A tryptophan on a β-strand of the target marks this binding site, which also takes in several loop lysines and a helix bearing an isoleucine. The target is a MoaD/ThiS family protein from Desulfuromonadales, or possibly one domain of it, and the binder is a nanobody of 121 residues. All structures and binding outcomes here are computational predictions, and none comes from an assay.

Target sequence: MRVNVRCFGTLEKFQKGTKPWEMPLGATVNEITQIMGVKPDEVKIAFVNHREVPLNTLLHEGDEVGLSPKTGGM

Starting nanobody: QVQLQESGGGVVGPGGSLRLACAFSGRSLSDDNVAWFRQTPGEERDFVAAIVWDEGSTSYGDFVEGRFTITRDNAKNTVNLQMNFLKPEDTADYYCAAQGDESYDTNKVYWGQGTQVTVSS

The predicted pose of the binder on its target:
């Protein structure tokens, strides 16, 4: 299963390129953050396909995943 | 072919210890983020521990409660998970996953096939 991952703000330092991630079936958004070594309290918002989702959201082929440390200014 | 493989699983009594190892065949692990996960059949995968490539920062799942230690051994080209004070609840297949940058644009994650840990009285 391949998914695209983008890190924003202070999480950009965890981004190791722009190619898709190859993940097993049943993988979650949170498993990406864990493999990257991002601490749980450093990711405040996760997006899948431009919608805010919980970190335990299941991933599917071709998903666009966004990881953000905080909502900007709100 | 480059392969990631776990070793060190087995059967142990409650309160016992095991040491798992994660290694590549034919590739260095020294520049990779490495994480351990565990899974029992029919359940979701649980995060166990991770060690970051750069400064060697570590993180642990909440259930670890200080009982496990992840370390990197560059001389042996392994990442190890020392598991102490094992409980029956720790019974699972344990998987390592490695994310390295073999090229500047690569986000490939390698997964091992798993090693079984069984904690029984």
């Amino acid at each position: 299963m391949r998914v695209n991952v983008r890190c924003f703000g202070t999480l950009e330092k965890f981004q190791k390129g722009t190619k898709p991630w190859e993940m097993p079936l049943g993988a979650t958004v949170n498993e990406i953050t864990q493999i990257m070594g991002v601490k749980p309290d450093e990711v405040k918002i996760a997006f899948v396909n431009h919608r805010e989702v919980p970190l335990n959201t299941l991933l599917h082929e071709g998903d666009e995943v966004g990881l953000s440390p905080k909502t900007g200014g709100m | 072919q480059v392969q990631l493989q776990e070793s060190g699983g087995g059967v142990v009594g409650p309160g016992g210890s095991l040491r798992l190892a994660c290694a590549f065949s034919g590739r260095s692990l020294s520049d990779d983020n490495v994480a351990w996960f565990r899974q029992t059949p029919g359940e979701e995968r649980d995060f166990v521990a991770a060690i970051v490539w750069d400064e060697g920062s570590t993180s642990y799942g909440d259930f670890v409660e200080g009982r496990f230690t992840i370390t990197r051994d560059n001389a042996k080209n392994t990442v190890n998970l020392q598991m102490n004070f094992l409980k029956p609840e720790d019974t699972a297949d344990y998987y390592c996953a490695a994310q390295g940058d073999e090229s500047y644009d690569t986000n490939k994650v390698y997964w091992g096939q798993g090693t079984q840990v069984t904690v029984s009285s």

Residues are numbered sequentially along each chain, without an antibody numbering scheme. Target residues are labelled as such, and all others belong to the binder.

At the start, Q99, N107 and V109 of CDR3 gather around target W21, while A35, F37, V109 and W111 lie against target I35. In the framework, F47 rests on target Q34 and R45 forms a salt bridge with target E31. Each mutant is compared with the baseline, meaning the best design so far.

The first mutant carries D101->G and D105->E in CDR3, where D101 grazes target K16 and D105 rests on target K19. The predicted effect is neutral, and the baseline stays. G101 has no lasting contact, and E105 only brushes target K19. Neither aspartate makes a salt bridge in the starting pose, which may be why so little changes.

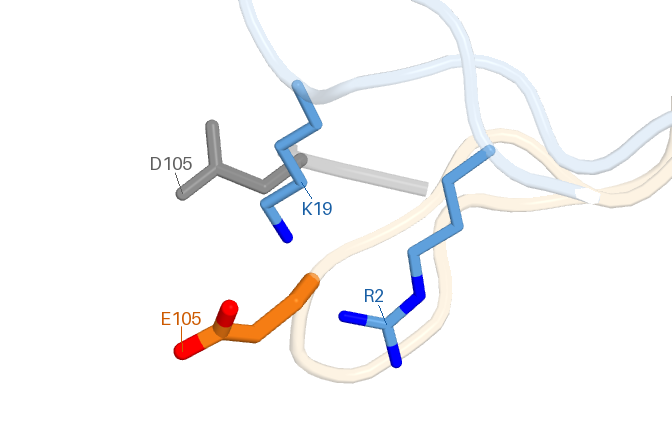
D105->E near target R2 and K19, with the old binder laid onto the new pose; close-ups show old side chains in gray, new ones in orange and target residues in blue. These views use one predicted model apiece and draw its polar contacts as dashes; the text goes by what most predictions agree on, which may be fewer bonds.

N33->D in CDR1 comes with N107->Y. N33 lightly touches target K16, I35 and M36, while N107 lies on target W21 and hydrogen-bonds to the backbone of target K19. By the model, this mutant is about as likely to bind as the baseline, and it is not kept. D33 forms a salt bridge with target K16, and Y107 spreads over the target's loop and W21, pairing its backbone with target P20 and E22. Other polar contacts appear, though V52 leaves target G37. A busier interface need not be a better one.

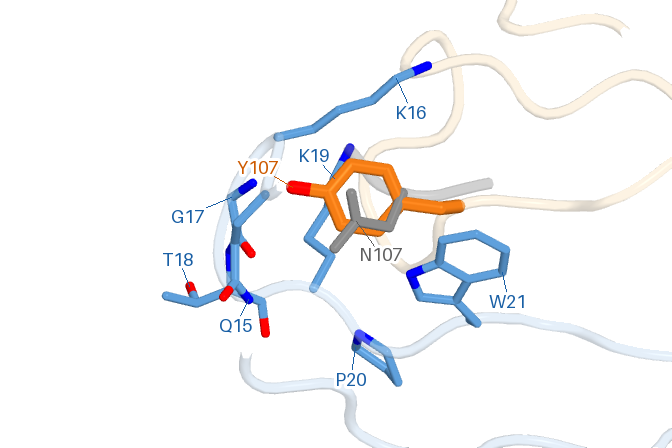
N107->Y beside the target stretch from Q15 to W21.

Next come D32->Q, Q99->L and G100->I. D32 in CDR1 has no regular partner, Q99 lies against target W21, and G100 skims target K16. The mutant is expected to be a stronger binder and becomes the baseline. Q32 hydrogen-bonds to target K16, L99 stays on target W21, and I100 makes no lasting contact. W53 also settles on target K16, and D101 and S103 engage target K19, although N107 comes off target W21. Leucine plausibly suits the indole ring better than a polar amide does, but the three mutations share the credit.

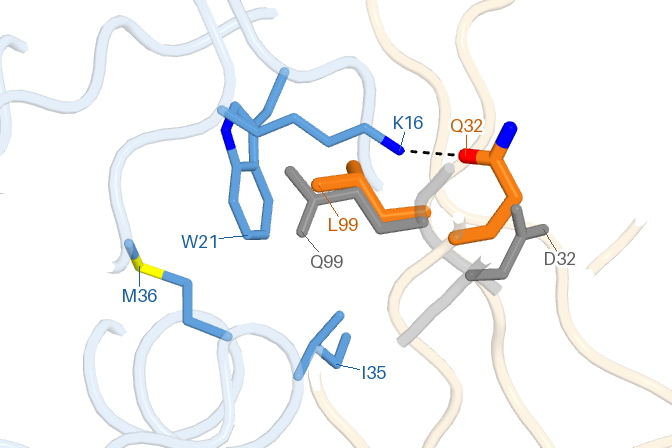
Q99->L and D32->Q with target K16, W21, I35 and M36.

V52->F and Y104->N alter a CDR2 valine that sits against target F14 and G37, and a CDR3 tyrosine that just reaches target K19. The predicted effect is strongly negative, and both are dropped. The model cannot place this mutant reliably, so there are no new contacts to read. A phenyl ring may be too bulky for the valine's space, though losing the tyrosine could also matter.

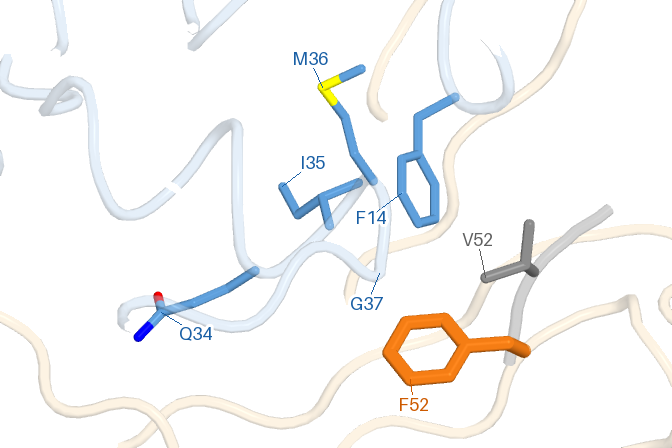
V52->F with target F14 and the target segment from Q34 to G37.

Another mutant combines Q32->D with V109->H. Q32 hydrogen-bonds to target K16, while V109 nestles among target W21, M23 and I35 and pairs its backbone with target E22. It is far less likely to bind, by the model, and the baseline stands. No dependable pose emerges. Histidine probably fits poorly in such a nonpolar hollow, but its effect cannot be separated from the return of aspartate at 32.

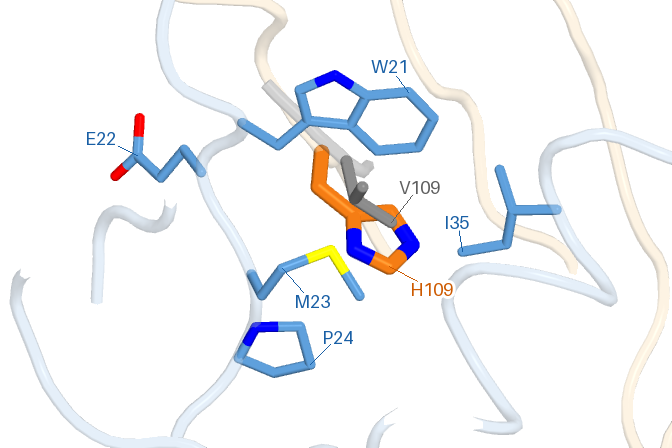
V109->H among target W21, E22, M23, P24 and I35.

N33->D, S103->T and N107->D are made together. N33 hydrogen-bonds to the backbone of target I35 and M36, and S103 has a backbone hydrogen bond to target K19. N107 leans on that lysine and pairs with the backbone of target P20 and E22. A much weaker binder is expected, so none is retained. The model finds no convincing arrangement for the complex. Aspartate lacks asparagine's side-chain hydrogen-bond donor, which may hurt beside backbone carbonyls. However, D33 appears in an earlier neutral mutant, so any cost there seems to depend on context.

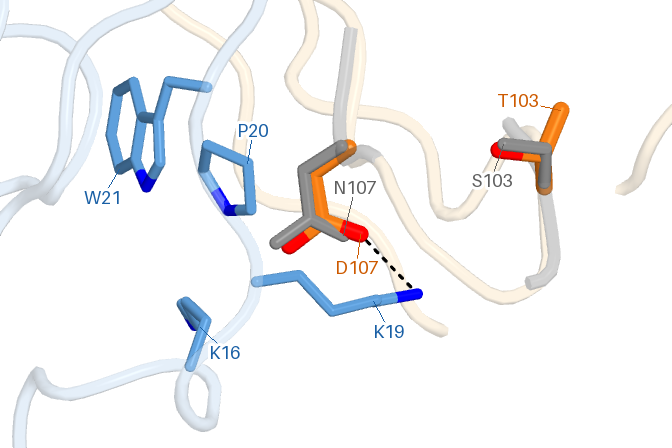
N107->D and S103->T near target K16, K19, P20 and W21.

D105->E, T106->E and N107->V change consecutive CDR3 residues. D105 grazes target R2, K19 and P20, T106 hydrogen-bonds to target R2, and N107 lies along target K19, P20 and E22. The predicted effect is large and negative, leaving the baseline in place. E105 remains peripheral, and V107 preserves the backbone pairing while touching target W21. E106, however, sits close to target E22, and repulsion between the two carboxylates is a likely contributor.

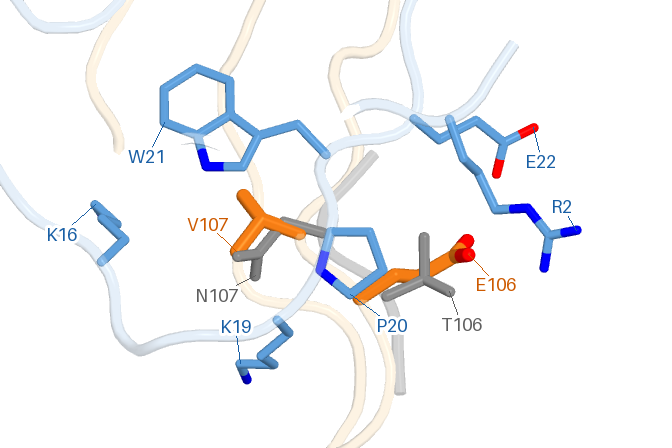
N107->V and T106->E with target R2, K16 and K19 through E22.

S59->T is paired with L99->R. S59 in CDR2 rests against target K39, and L99 against target W21. By the model, binding is far less likely, and the pair is discarded. T59 hardly reaches target K39. R99 still lies on target W21 but brings its positive charge up against target K16, while D31 loses its hydrogen bond to that lysine and D101 its salt bridge with target K19. A cation is probably unwelcome among these lysines.

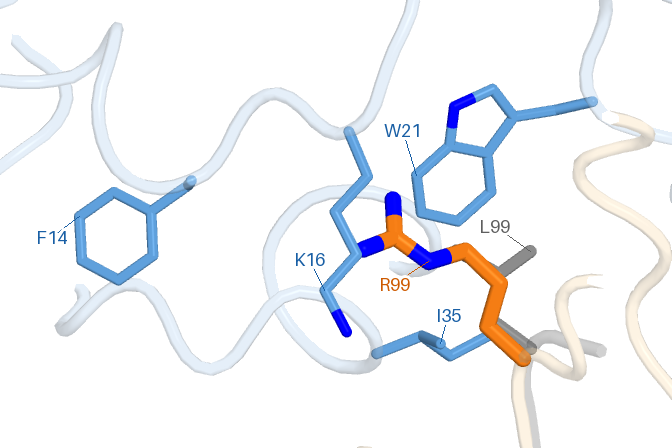
L99->R with target F14, K16, W21 and I35.

Within CDR2, V52->N and W53->Y replace the valine on target F14 and G37 and the tryptophan on target K16. This mutant is expected to be a much weaker binder and is set aside. N52 only skims target M36 and G37, Y53 has no steady partner, and D31 and N33 lose hydrogen bonds to the target. The original pair may provide nonpolar packing that also holds neighboring CDR1 in position.

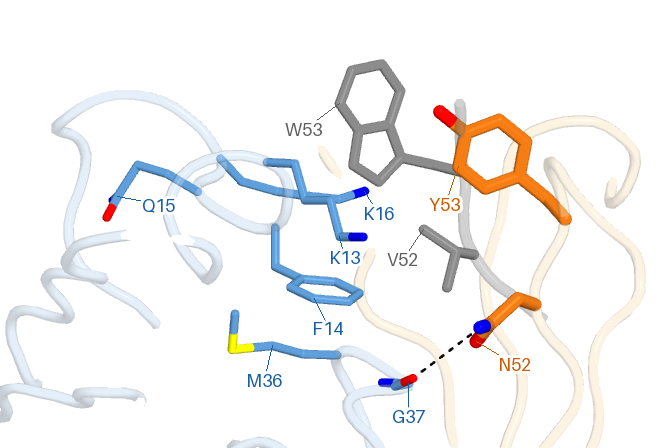
V52->N and W53->Y with target K13 through K16, M36 and G37.

Y104->P and D105->Y sit at the rim of the interface, where Y104 brushes target K19 and D105 brushes target R2, K19 and P20. The predicted effect is positive, and both enter the baseline. Neither new side chain does more than graze the target, so their own contacts do not explain the gain. Nearby, N107 regains target W21 and its hydrogen bond to the backbone of target K19, while T106 eases off target R2. Proline restricts backbone motion, so a better-set CDR3 loop is one possibility.

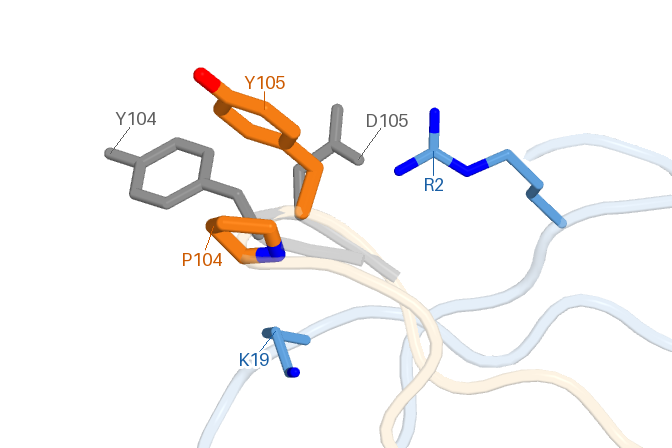
D105->Y and Y104->P near target R2 and K19.

The next mutant has W53->Y and N107->L. W53 lies on target K16, and N107 touches target K19 and W21, with a hydrogen bond to that lysine's backbone. Predicted binding is essentially unchanged, and so is the baseline. This time Y53 stays on target K16. L107 gives up the hydrogen bond but keeps the packing and the backbone pairing with target P20 and E22, which suggests that the amide is dispensable here.

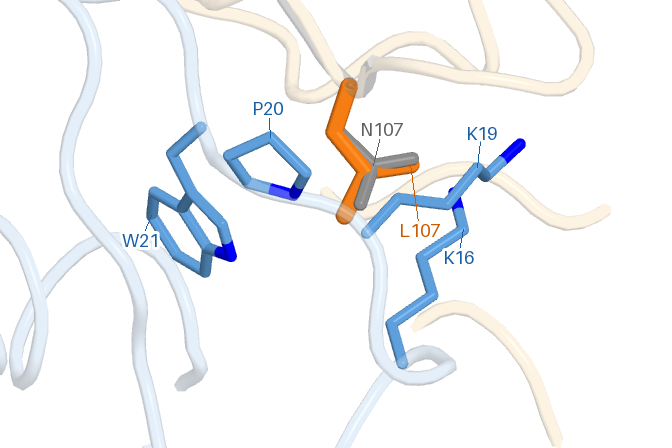
N107->L beside target K16, K19, P20 and W21.

N107->L is then combined with T106->L. N107 has the contacts just described, and T106 makes only glancing contact with target R2, K19, P20 and E22. The mutant is more likely to bind, by the model, and both leucines are carried forward. L106 fits against target R2, P20 and E22, L107 sits as in the previous mutant, and D101 adds a salt bridge with target K16. Leucine at 106 may help by covering the proline ring and the aliphatic stems of the charged residues, although it is not tested alone.

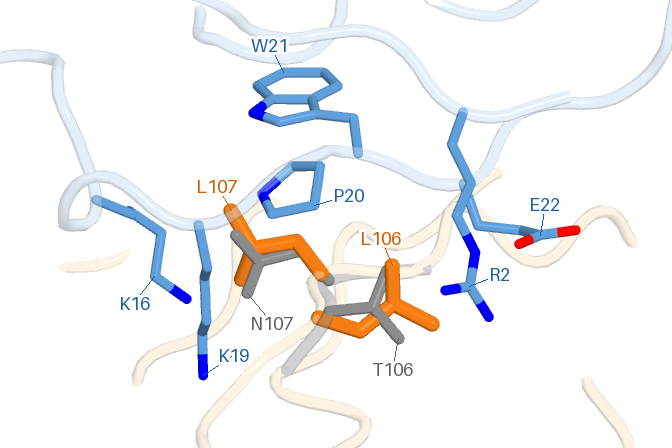
N107->L and T106->L with target R2, K16 and K19 through E22.

W53->G and S59->T change the CDR2 residues lying on target K16 and K39, respectively. The predicted effect is neutral, and neither is adopted. G53 loses touch with the target, and CDR1 sheds hydrogen bonds to target K16 and M36. Meanwhile T59 meets target G37 and K39, and L99 reaches target K16. These additions may offset the losses, and the large ring at 53 appears not to be essential.

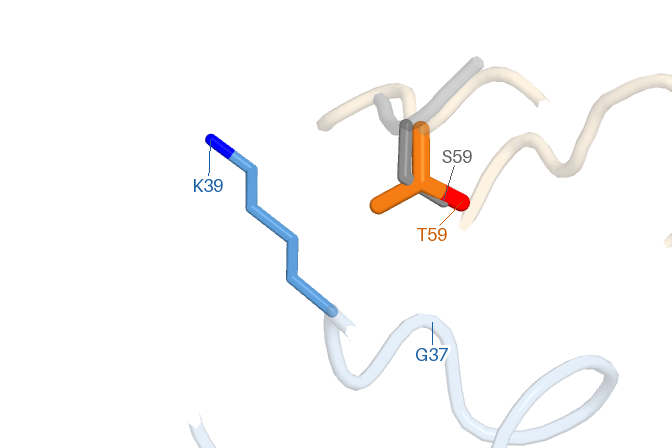
S59->T beside target G37 and K39.

S59->T also appears with D31->N. In the baseline, S59 touches target K39 and D31 has a backbone hydrogen bond to target K16. An equally strong binder is expected, more or less, and the baseline is retained. T59 again covers target G37 and K39, while N31 only grazes target K16, and Q32 and D101 lose their bonds to it. Individual polar contacts with this lysine seem to be negotiable.

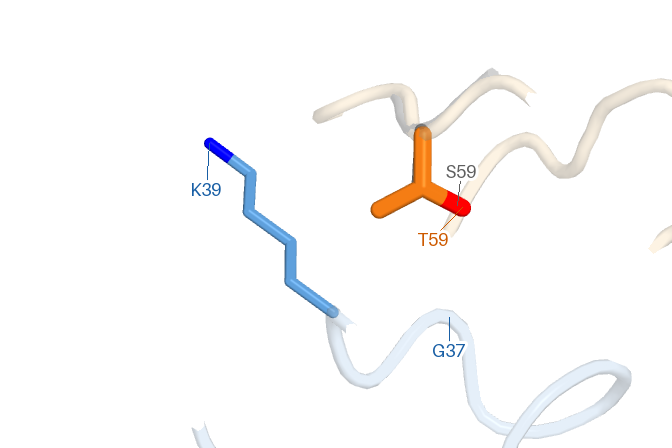
S59->T in this mutant, with target G37 and K39.

T58->P and D101->E alter a CDR2 threonine that skims target K39 and the aspartate that bridges target K16 and K19. By the model, the mutant is less likely to bind, and it is not kept. P58 has no stable contact, and E101 keeps only the bridge to target K19, although P104 gains a backbone hydrogen bond to that lysine. The shorter aspartate may fit better between the lysines, or proline may strain CDR2. The preceding mutant loses the same bridge without a predicted penalty, so that loss alone is a thin explanation.

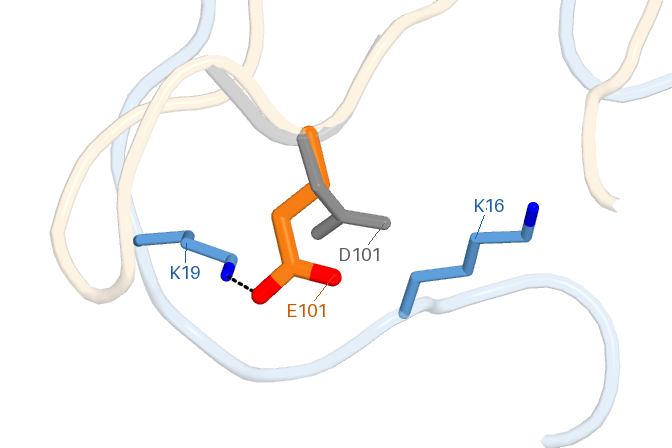
D101->E with target K16 and K19.

V52->I comes with L99->Q. At this stage V52 only brushes target M36 and G37, and L99 rests on target W21. The predicted effect is strongly negative, and the baseline holds. I52 reaches target F14, Q99 still touches target W21, and N33 trades a hydrogen bond to target M36 for packing on target I35. These modest shifts do not account for so large a drop. A polar amide on the indole may be costly, as may extra bulk at 52.

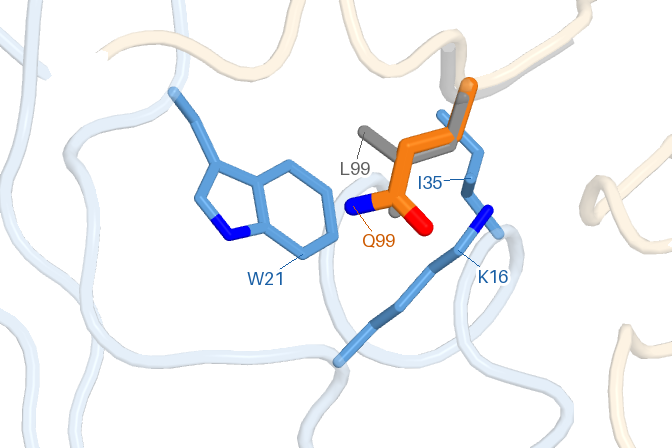
L99->Q with target K16, W21 and I35.

D101->W, Y105->V and K108->L all fall in CDR3. D101 pairs with target K16 and K19, Y105 grazes target K19 and P20, and K108 lies against target E22. The mutant is expected to be a far weaker binder and is dropped. Its placement is too uncertain to give contacts. Removing two charges that complement the target is a plausible cause, and the bulky tryptophan may add to it.

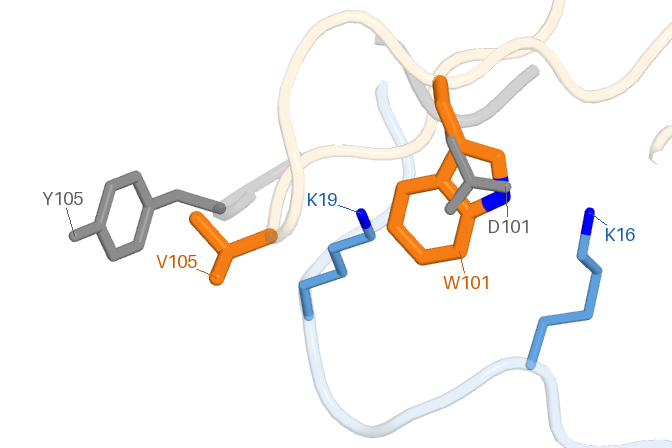
D101->W and Y105->V near target K16 and K19, with the mutant laid onto the baseline's pose.

The best design overall carries D32->Q, Q99->L, G100->I, Y104->P, D105->Y, T106->L and N107->L. By the model, it is far more likely to bind than the starting nanobody, and its interface is predicted with moderate confidence.

Final nanobody: QVQLQESGGGVVGPGGSLRLACAFSGRSLSDQNVAWFRQTPGEERDFVAAIVWDEGSTSYGDFVEGRFTITRDNAKNTVNLQMNFLKPEDTADYYCAALIDESPYLLKVYWGQGTQVTVSS

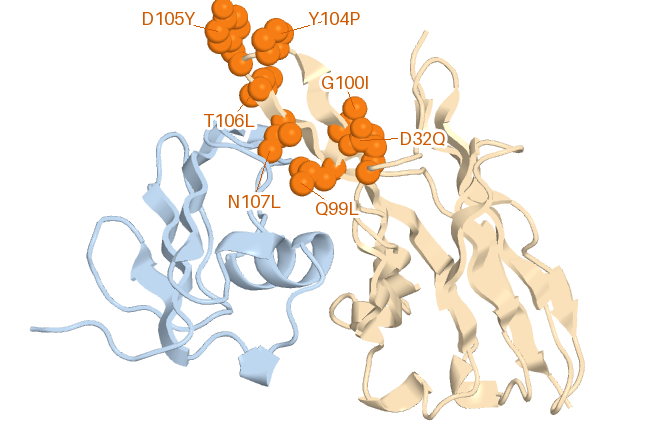
The whole final complex, with the target in pale blue, the binder in pale orange and side chains that differ from the start as orange spheres.

For this target, the predictions favor a CDR3 that pairs its backbone with target P20 and E22 and surrounds target W21 with aliphatic side chains: leucine at 99 and 107 and valine at 109. Beside them, leucine at 106 covers target R2, P20 and E22. A35, F37 and F47 supply nonpolar packing on the target helix, and R45 pairs with target E31, though none of these is varied. Around target K16 and K19, the favored design offers aspartate at 101 and glutamine at 32, while asparagine at 33 bonds to the backbone of target I35 and M36. Proline and tyrosine at 104 and 105 are favored as a pair, and positions 31, 53 and 59 show some tolerance.

The predictions argue against a positive charge at 99 near target K16, a negative charge at 106 near target E22, and polar side chains at 99 or 109. They also favor keeping the charges at 101 and 108 and the small valine at 52, whose larger or more polar replacements all occur in mutants with large predicted losses. Because every mutant combines mutations, each of these preferences remains an inference.